A minibinder against a bacterial DJ-1/PfpI family protein

The starting design was an 83-residue minibinder that lay against its target, a bacterial DJ-1/PfpI family protein, with one strand and one helix doing most of the touching. Nothing here was measured in a lab: the structures, and the effect of every change, were computed predictions.

Target sequence: MGKILIVLSAADHWMRADGTLAPAGFWAEELINMHRVLVAAGQEVDVATPGGMTPVPDPDSLNQEFVGPDAARFKAYLEALAPCLRSTLRLSDVSAATYGAVVIPGGHGPLEDLYKDPDMGRLLEEADRGE

Starting design: SPFAYILRISGSDAEDLVDDILDVFRSNGRDDVEVVRFPDGVLFIQRGPFNWPDIFEGIRDIFREYDDDDLRFVFTAIRDRRR

Here is the predicted structure of the unmutated complex.
Amino acid sequence: MGKILIVLSAADHWMRADGTLAPAGFWAEELINMHRVLVAAGQEVDVATPGGMTPVPDPDSLNQEFVGPDAARFKAYLEALAPCLRSTLRLSDVSAATYGAVVIPGGHGPLEDLYKDPDMGRLLEEADRGE
Amino acid sequence: SPFAYILRISGSDAEDLVDDILDVFRSNGRDDVEVVRFPDGVLFIQRGPFNWPDIFEGIRDIFREYDDDDLRFVFTAIRDRRR
């Protein structure tokens, strides 16, 4: 299997059905579990975001009232990842040919930006062509 | 397509969304989606080209209607090594 690409949303909000904006981002546990398992398996992992922007976690995914006592462990893991998350690859610069898998750990952020991102669309078209 | 596409839906309401999500796939010409159920989530597996913007616009609309902050997903495009 080639390298693994994790694509994270650059959004910090999303629009609810009633038109109000709510905080959003990537879901901390989904990113953390995926990153930990891949790295422990010796897998090379790259992280990309639209424009290389620093992604933010959905605040609910770090709220102890929502996720319970694991919130502290999630916060600590993300603090250790902060240098990586501050220097993500630009989504426009990545190629499907480099990777054996492309993964989007979602909260609501990808439902604000990634679904309509033309660089995300290009990447999946490359995957479809076998590039 | 040399890739397979896996959408995992998780959250307390995940099973309630299965029919709505299948309708999104069908509306995009995909009636060949495999569904795999686990205690903590549901997988939707598709081979062949994935219509990313239109399917995920439908997923967004479903998530908005449920108004359930616990709902989340993981999307994976992975090289398919079947013969």
């Amino acid at each position: 299997m080639g390298k693994i690409l994790i694509v994270l949303s650059a959004a910090d909000h999303w629009m609810r059905a009633d038109g109000t904006l709510a905080p959003a981002g990537f879901w901390a546990e989904e990113l953390i579990n995926m990153h930990r398992v891949l790295v422990a398996a010796g897998q090379e992992v790259d992280v990309a975001t639209p424009g290389g922007m620093t992604p933010v976690p959905d605040p609910d995914s770090l709220n102890q009232e929502f996720v319970g006592p694991d919130a502290a462990r999630f916060k600590a893991y993300l603090e250790a990842l902060a240098p990586c998350l501050r220097s993500t690859l630009r989504l426009s610069d990545v190629s499907a040919a480099t990777y054996g898998a492309v993964v989007i750990p979602g909260g609501h952020g990808p439902l604000e930006d990634l679904y309509k991102d033309p660089d995300m669309g290009r990447l999946l078209e490359e995957a479809d062509r076998g590039e | 397509s040399p890739f397979a596409y896996i959408l995992r839906i998780s959250g307390s309401d995940a099973e309630d969304l299965v029919d709505d999500i299948l309708d999104v796939f069908r509306s995009n010409g995909r009636d060949d989606v495999e569904v795999v159920r686990f205690p903590d989530g549901v997988l939707f597996i598709q081979r062949g080209p994935f219509n990313w913007p239109d399917i995920f616009e439908g997923i967004r609309d479903i998530f908005r209607e449920y108004d359930d902050d616990d709902l989340r997903f993981v999307f994976t495009a992975i090289r398919d090594r079947r013969r």

The binder's fourth strand paired with the target, its F73, F75, A77 and R79 making backbone hydrogen bonds to the target's G106, I104, V102 and G100. From the binder's second helix, W52, F56, R60 and F63 covered a largely hydrophobic surface that included the target's L111, L114 and Y115. At the edges, the binder's D67 and D69 formed salt bridges with the target's R16, and its R72 with the target's E30. A script chose the mutations, applying each set to the running best.

The first variant combined F3V and S10R, both in the binder's first strand, and was expected to enhance affinity. Valine rested on the target's A127, as phenylalanine had. Serine 10 had made no lasting contact, whereas arginine formed salt bridges with the target's E29 and E30, and the binder's R72 now reached E29 too. Added positive charge beside this acidic pair was the likeliest explanation, though neither mutation was tested alone. Both were carried forward.

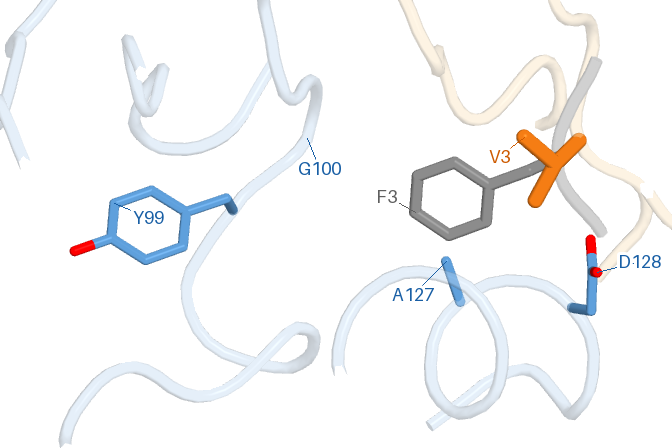
F3V near the target's Y99, G100, A127 and D128, with the old side chain in gray, the new one in orange and target residues in blue. Throughout, dashed lines are the polar contacts of just the one model drawn; the discussion ignores those that don't recur across predictions.

With R64P and A77L, the design fell far behind in the prediction. No reliable placement on the target emerged, so only the old contacts offered clues. The binder's R64 had lain against the target's W14 and A17 and hydrogen bonded to the backbone of M15. Proline cannot donate that bond and tends to disrupt helices, while leucine added bulk to the pairing strand. Either could have been responsible.

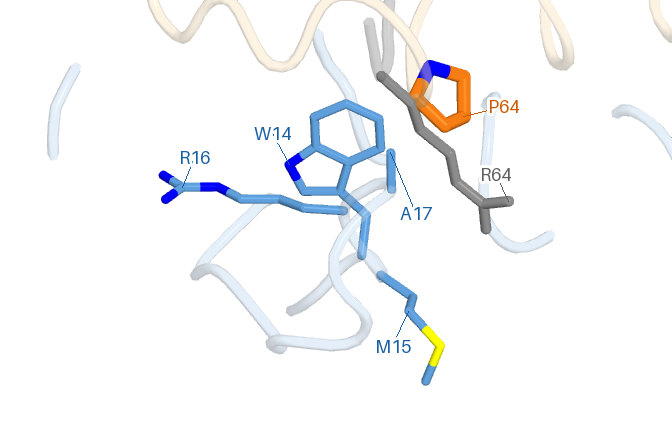
R64P beside the target's W14, M15, R16 and A17.

A variant carrying S1Y, F75I, I78L and R82V was expected to be a much weaker binder. Isoleucine 75 kept the backbone pairing with the target's I104 but lost phenylalanine's contact with L124. Leucine 78 only grazed the target's A101, where isoleucine had packed, and positions 1 and 82 contributed little before or after. Looser packing along the strand may have been the cost.

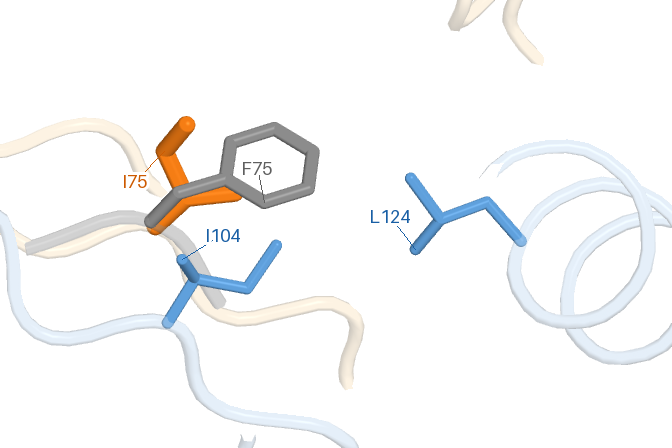
F75I with the target's I104 and L124.

Next came V3E, F56Y, E57Y and R72D, which were expected to reduce affinity sharply. The complex could not be modelled with confidence. The binder's R72 had paired with the target's E29 and E30, so an aspartate there would probably be repelled. The other mutations altered contacts with the target's A127, L111 and Y115, and their share could not be separated.

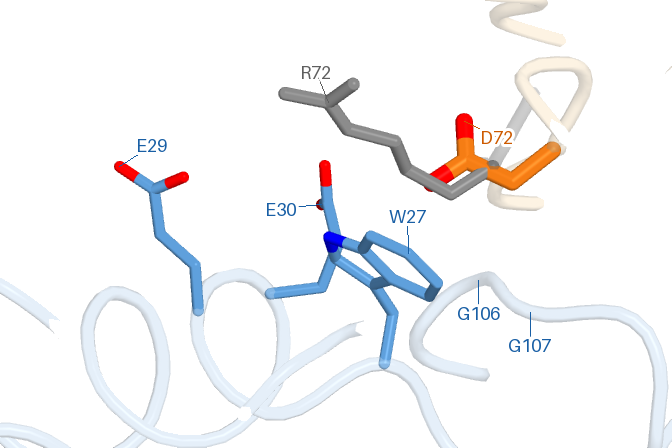
R72D among the target's W27, E29, E30, G106 and G107.

R10K, F56N, R60L and R72M together also came out far behind in the prediction. Again there was no dependable binding arrangement. Lysine preserved the charge at position 10, but methionine removed it at 72. On the helix, F56 and R60 had both covered the target's L111 and Y115. Asparagine gave up the aromatic ring, and leucine could not replace arginine's hydrogen bond to Y115.

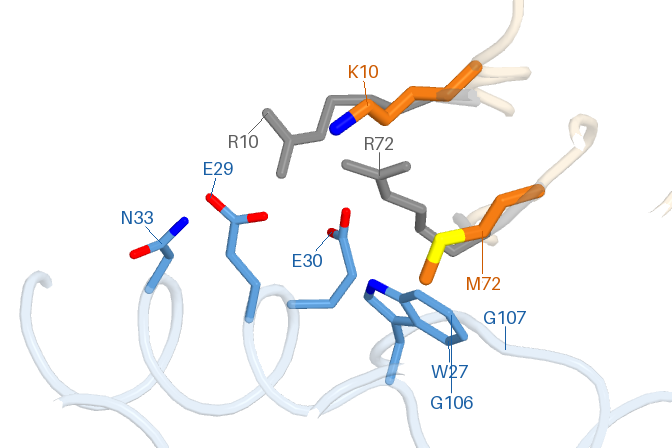
R72M and R10K with the target's W27, E29, E30, N33, G106 and G107.

The pair S12R and R64Q left predicted affinity about the same. Position 12, in a binder loop, had no persistent target contact as either residue. Glutamine 64 still lay on the target's W14 and A17, added contact with R16, and kept the hydrogen bond to the M15 backbone. A long polar side chain apparently sufficed there, even without charge. The running best stayed as it was.

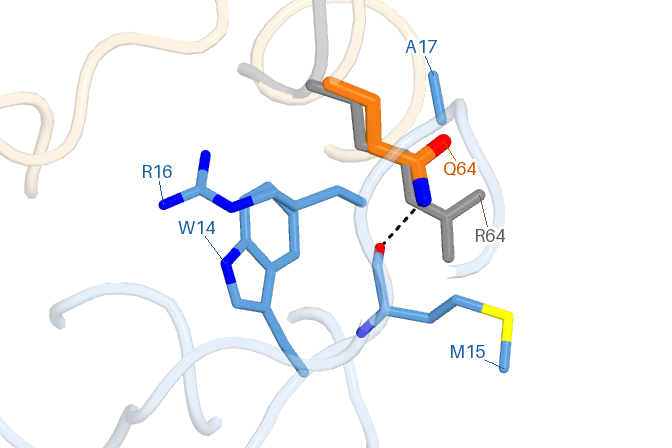
R64Q alongside the target's W14, M15, R16 and A17.

A much weaker binder was expected from F50L, F56Y, A77K and I78S. Without a trustworthy model of the complex, the cause stayed uncertain. The binder's A77 had paired with the target's V102, and I78 had packed on A101, so lysine and serine made a nonpolar stretch polar. The mutations also changed F56, over the target's L111 and Y115, and F50, whose contact with D128 was a backbone hydrogen bond.

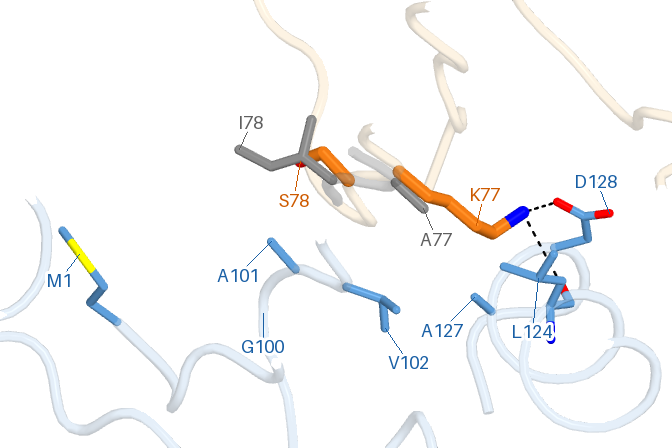
A77K and I78S with the target's M1, G100, A101, V102, L124, A127 and D128.

P49K with R72L was expected to reduce affinity greatly. Loop position 49 only brushed the target's D128 in either form. Leucine 72 still touched the target's W27 and gained G107, but the salt bridges to E29 and E30 were gone, and the binder's W52 and F56 lost some of their contacts. A purely hydrophobic residue seemed a poor neighbour for the glutamates, although replacing the proline may also have mattered.

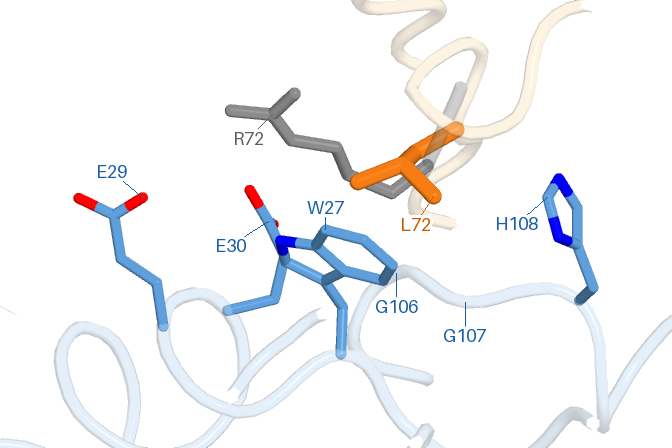
R72L near the target's W27, E29, E30, G106, G107 and H108.

The variant with V3M, S12R, P53L and R64Q came out ahead in the prediction. Methionine 3 stayed on the target's A127, while the binder's nearby S1 and Y5 gained packing on D128 and L124. Proline 53 had hardly reached the target's Y115, whereas leucine packed on K116, and leucine generally suits a helix better. Glutamine 64 kept arginine's contacts, and R12 made no steady ones. Since S12R and R64Q had changed little together, V3M, P53L or both probably supplied the gain. All four entered the running best.

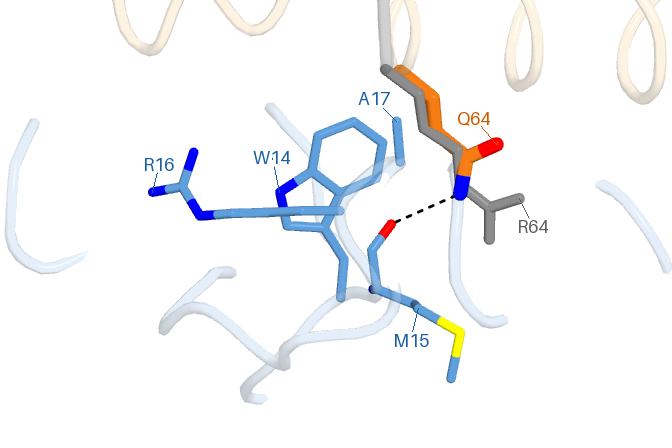
R64Q and the target's W14, M15, R16 and A17.

On that background, L71E, V74M, F75I and A77S were expected to give a far weaker binder. Glutamate 71 remained marginal to the interface, serine 77 kept its backbone pairing, and methionine 74 reached further, to the target's M34 and V103. Isoleucine 75, however, no longer packed on the target's I104 or L124. Both variants containing F75I had lost L124 contact at this position, suggesting that the ring's reach mattered, though it was never changed alone.

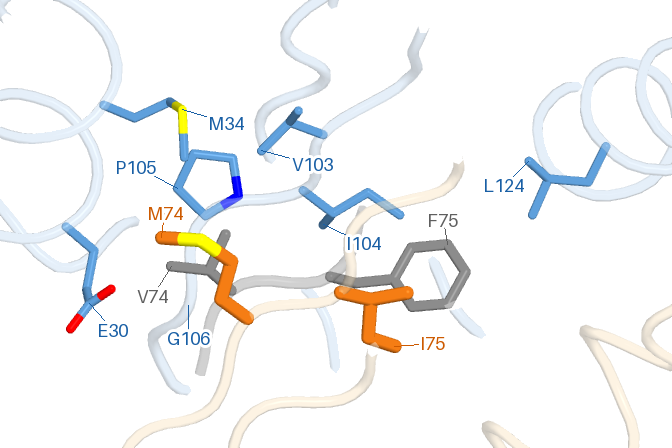
V74M and F75I with the target's E30, M34, V103, I104, P105, G106 and L124.

A large drop in affinity was expected for S1N, Q64V, A77L and R79F. Asparagine 1 lost serine's hydrogen bond to the target's D128, and valine 64 lost the one to M15. Leucine 77 preserved the strand pairing. Phenylalanine 79 packed more widely, but surrendered arginine's hydrogen bonds to the backbone of the target's A96, Y99 and E131. The added nonpolar contact seemed not to repay these polar losses.

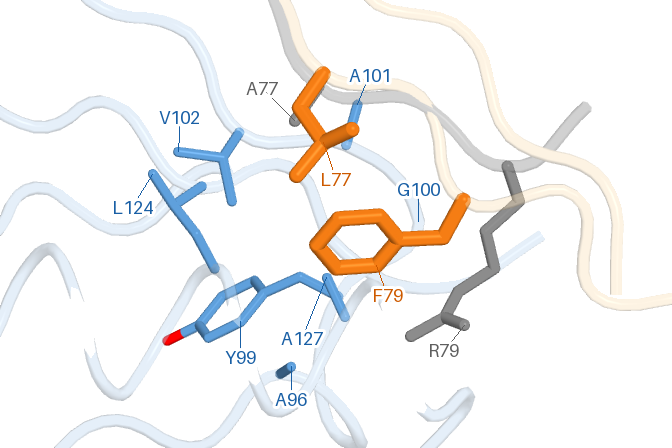
R79F and A77L beside the target's A96, Y99, G100, A101, V102, L124 and A127.

L71F and R79F likewise landed far behind in the prediction. Position 71 still only skimmed the target's H108, while phenylalanine 79 again traded side-chain hydrogen bonds for packing. The binder's S1 and P2 also lost contact with the target's D128. With less else changed, this pointed more firmly to arginine at 79, where it could donate to the target's backbone carbonyls.

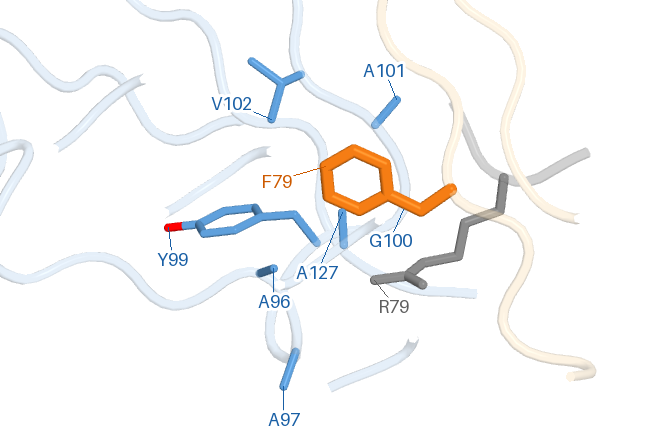
R79F with the target's A96, A97, Y99, G100, A101, V102 and A127.

Little change in affinity was expected from D70T and R72S. Threonine 70 touched the target's F66, as aspartate had. Serine 72 gave up the salt bridges but stayed against the target's W27 and hydrogen bonded to E30. The charge at 72 therefore appeared dispensable in this setting, perhaps because a polar link to E30 survived. Neither mutation was kept.

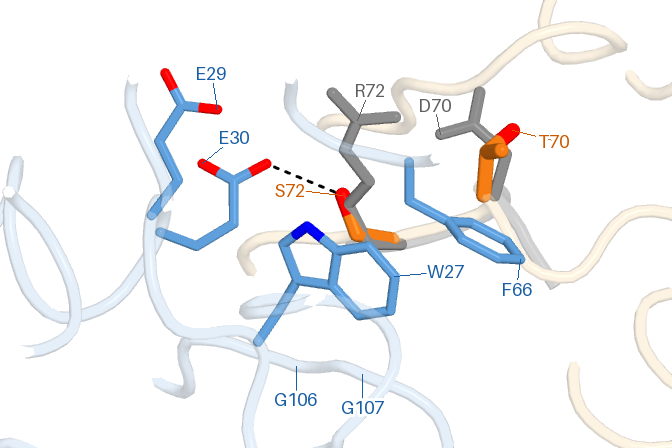
R72S and D70T with the target's W27, E29, E30, F66, G106 and G107.

V74T and T76I, both on the pairing strand, came out roughly level in the prediction. Threonine 74 exchanged valine's packing on the target's E30 and P105 for a hydrogen bond to E30, while isoleucine 76 packed on V103, which threonine had scarcely touched. Both may have been neutral, or they may have cancelled. The running best was unchanged.

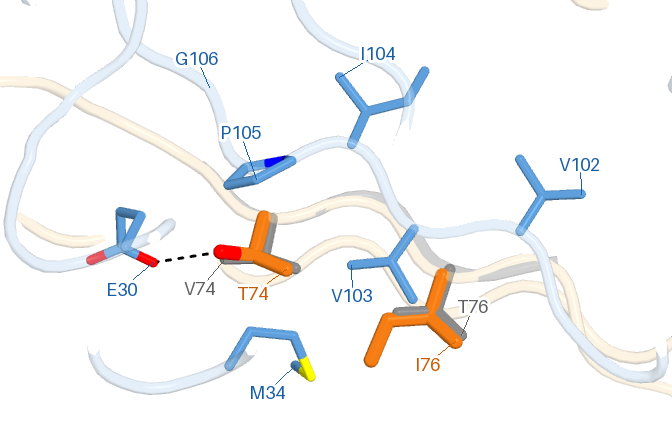
V74T and T76I along the target's E30, M34, V102, V103, I104, P105 and G106.

The combination of M3L and R72Q was expected to be a weaker binder. Leucine 3 touched the target's A127 and D128, but the binder's S1 and P2 lost their hold on D128. Glutamine 72 stayed on the target's W27 and hydrogen bonded to the G107 backbone, leaving both glutamates behind. Unlike serine, it kept no link to E30, which might explain the difference, as might the changes near the binder's N-terminus.

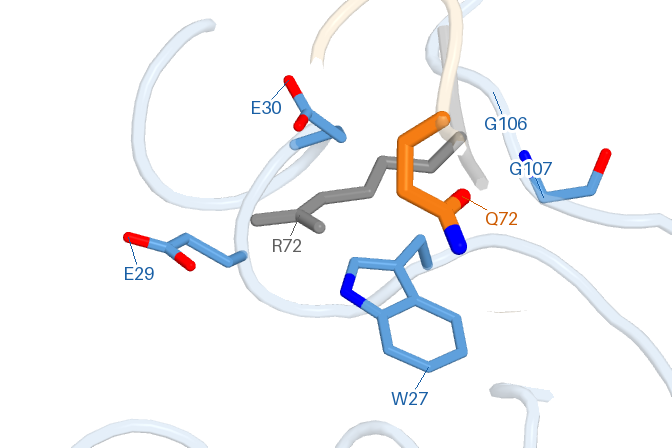
R72Q near the target's W27, E29, E30, G106 and G107.

P49G and F63L were expected to reduce affinity. Position 49 remained at the fringe of the interface. On the helix, phenylalanine 63 had spanned the target's W14 and L111, whereas leucine reached only L111, and the binder's Y5 and W52 also lost some packing. The missing aromatic contact was a plausible cause, though glycine could also have loosened the loop.

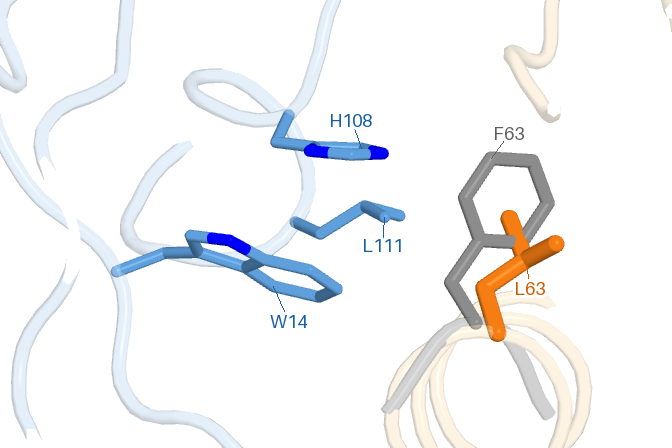
F63L with the target's W14, H108 and L111.

The best design overall was the one reached with V3M, S12R, P53L and R64Q. It differed from the start by F3M, S10R, S12R, P53L and R64Q, had a confidently modelled interface, and was expected to be a stronger binder than the starting design.

Final design: SPMAYILRIRGRDAEDLVDDILDVFRSNGRDDVEVVRFPDGVLFIQRGPFNWLDIFEGIRDIFQEYDDDDLRFVFTAIRDRRR

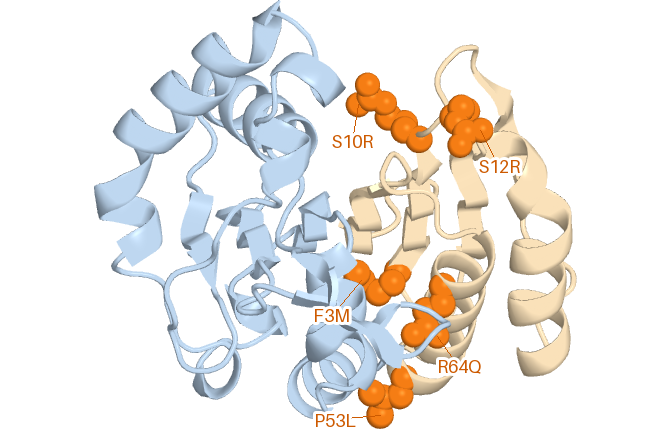
The whole final complex, with the target in pale blue, the binder in pale orange and side chains that differ from the start as orange spheres.

For this target, the predictions favored a binder strand paired along the target's G100 to G106, with phenylalanine at 75 reaching L124, alanine at 77, and arginine at 79 bonding to backbone carbonyls. Beside it they favored a helix with aromatic residues at 52, 56 and 63, and arginine at 60, covering the target's surface from W14 across L111 and Y115. The binder's W52, F73, D67 and D69 were never varied, so their value rested on modelled contacts alone.

At the edges, the favored choices were arginine at binder position 10 facing the target's E29 and E30, arginine or serine at 72 reaching E30, and arginine or glutamine at 64 bonding to M15, with methionine at 3 and leucine at 53 supported as part of a set. Although mutations were only ever judged in groups, the predictions argued against shrinking the aromatic side chains, placing an acidic or hydrophobic residue at 72, and trading the hydrogen bonds at 64 or 79 for nonpolar contact.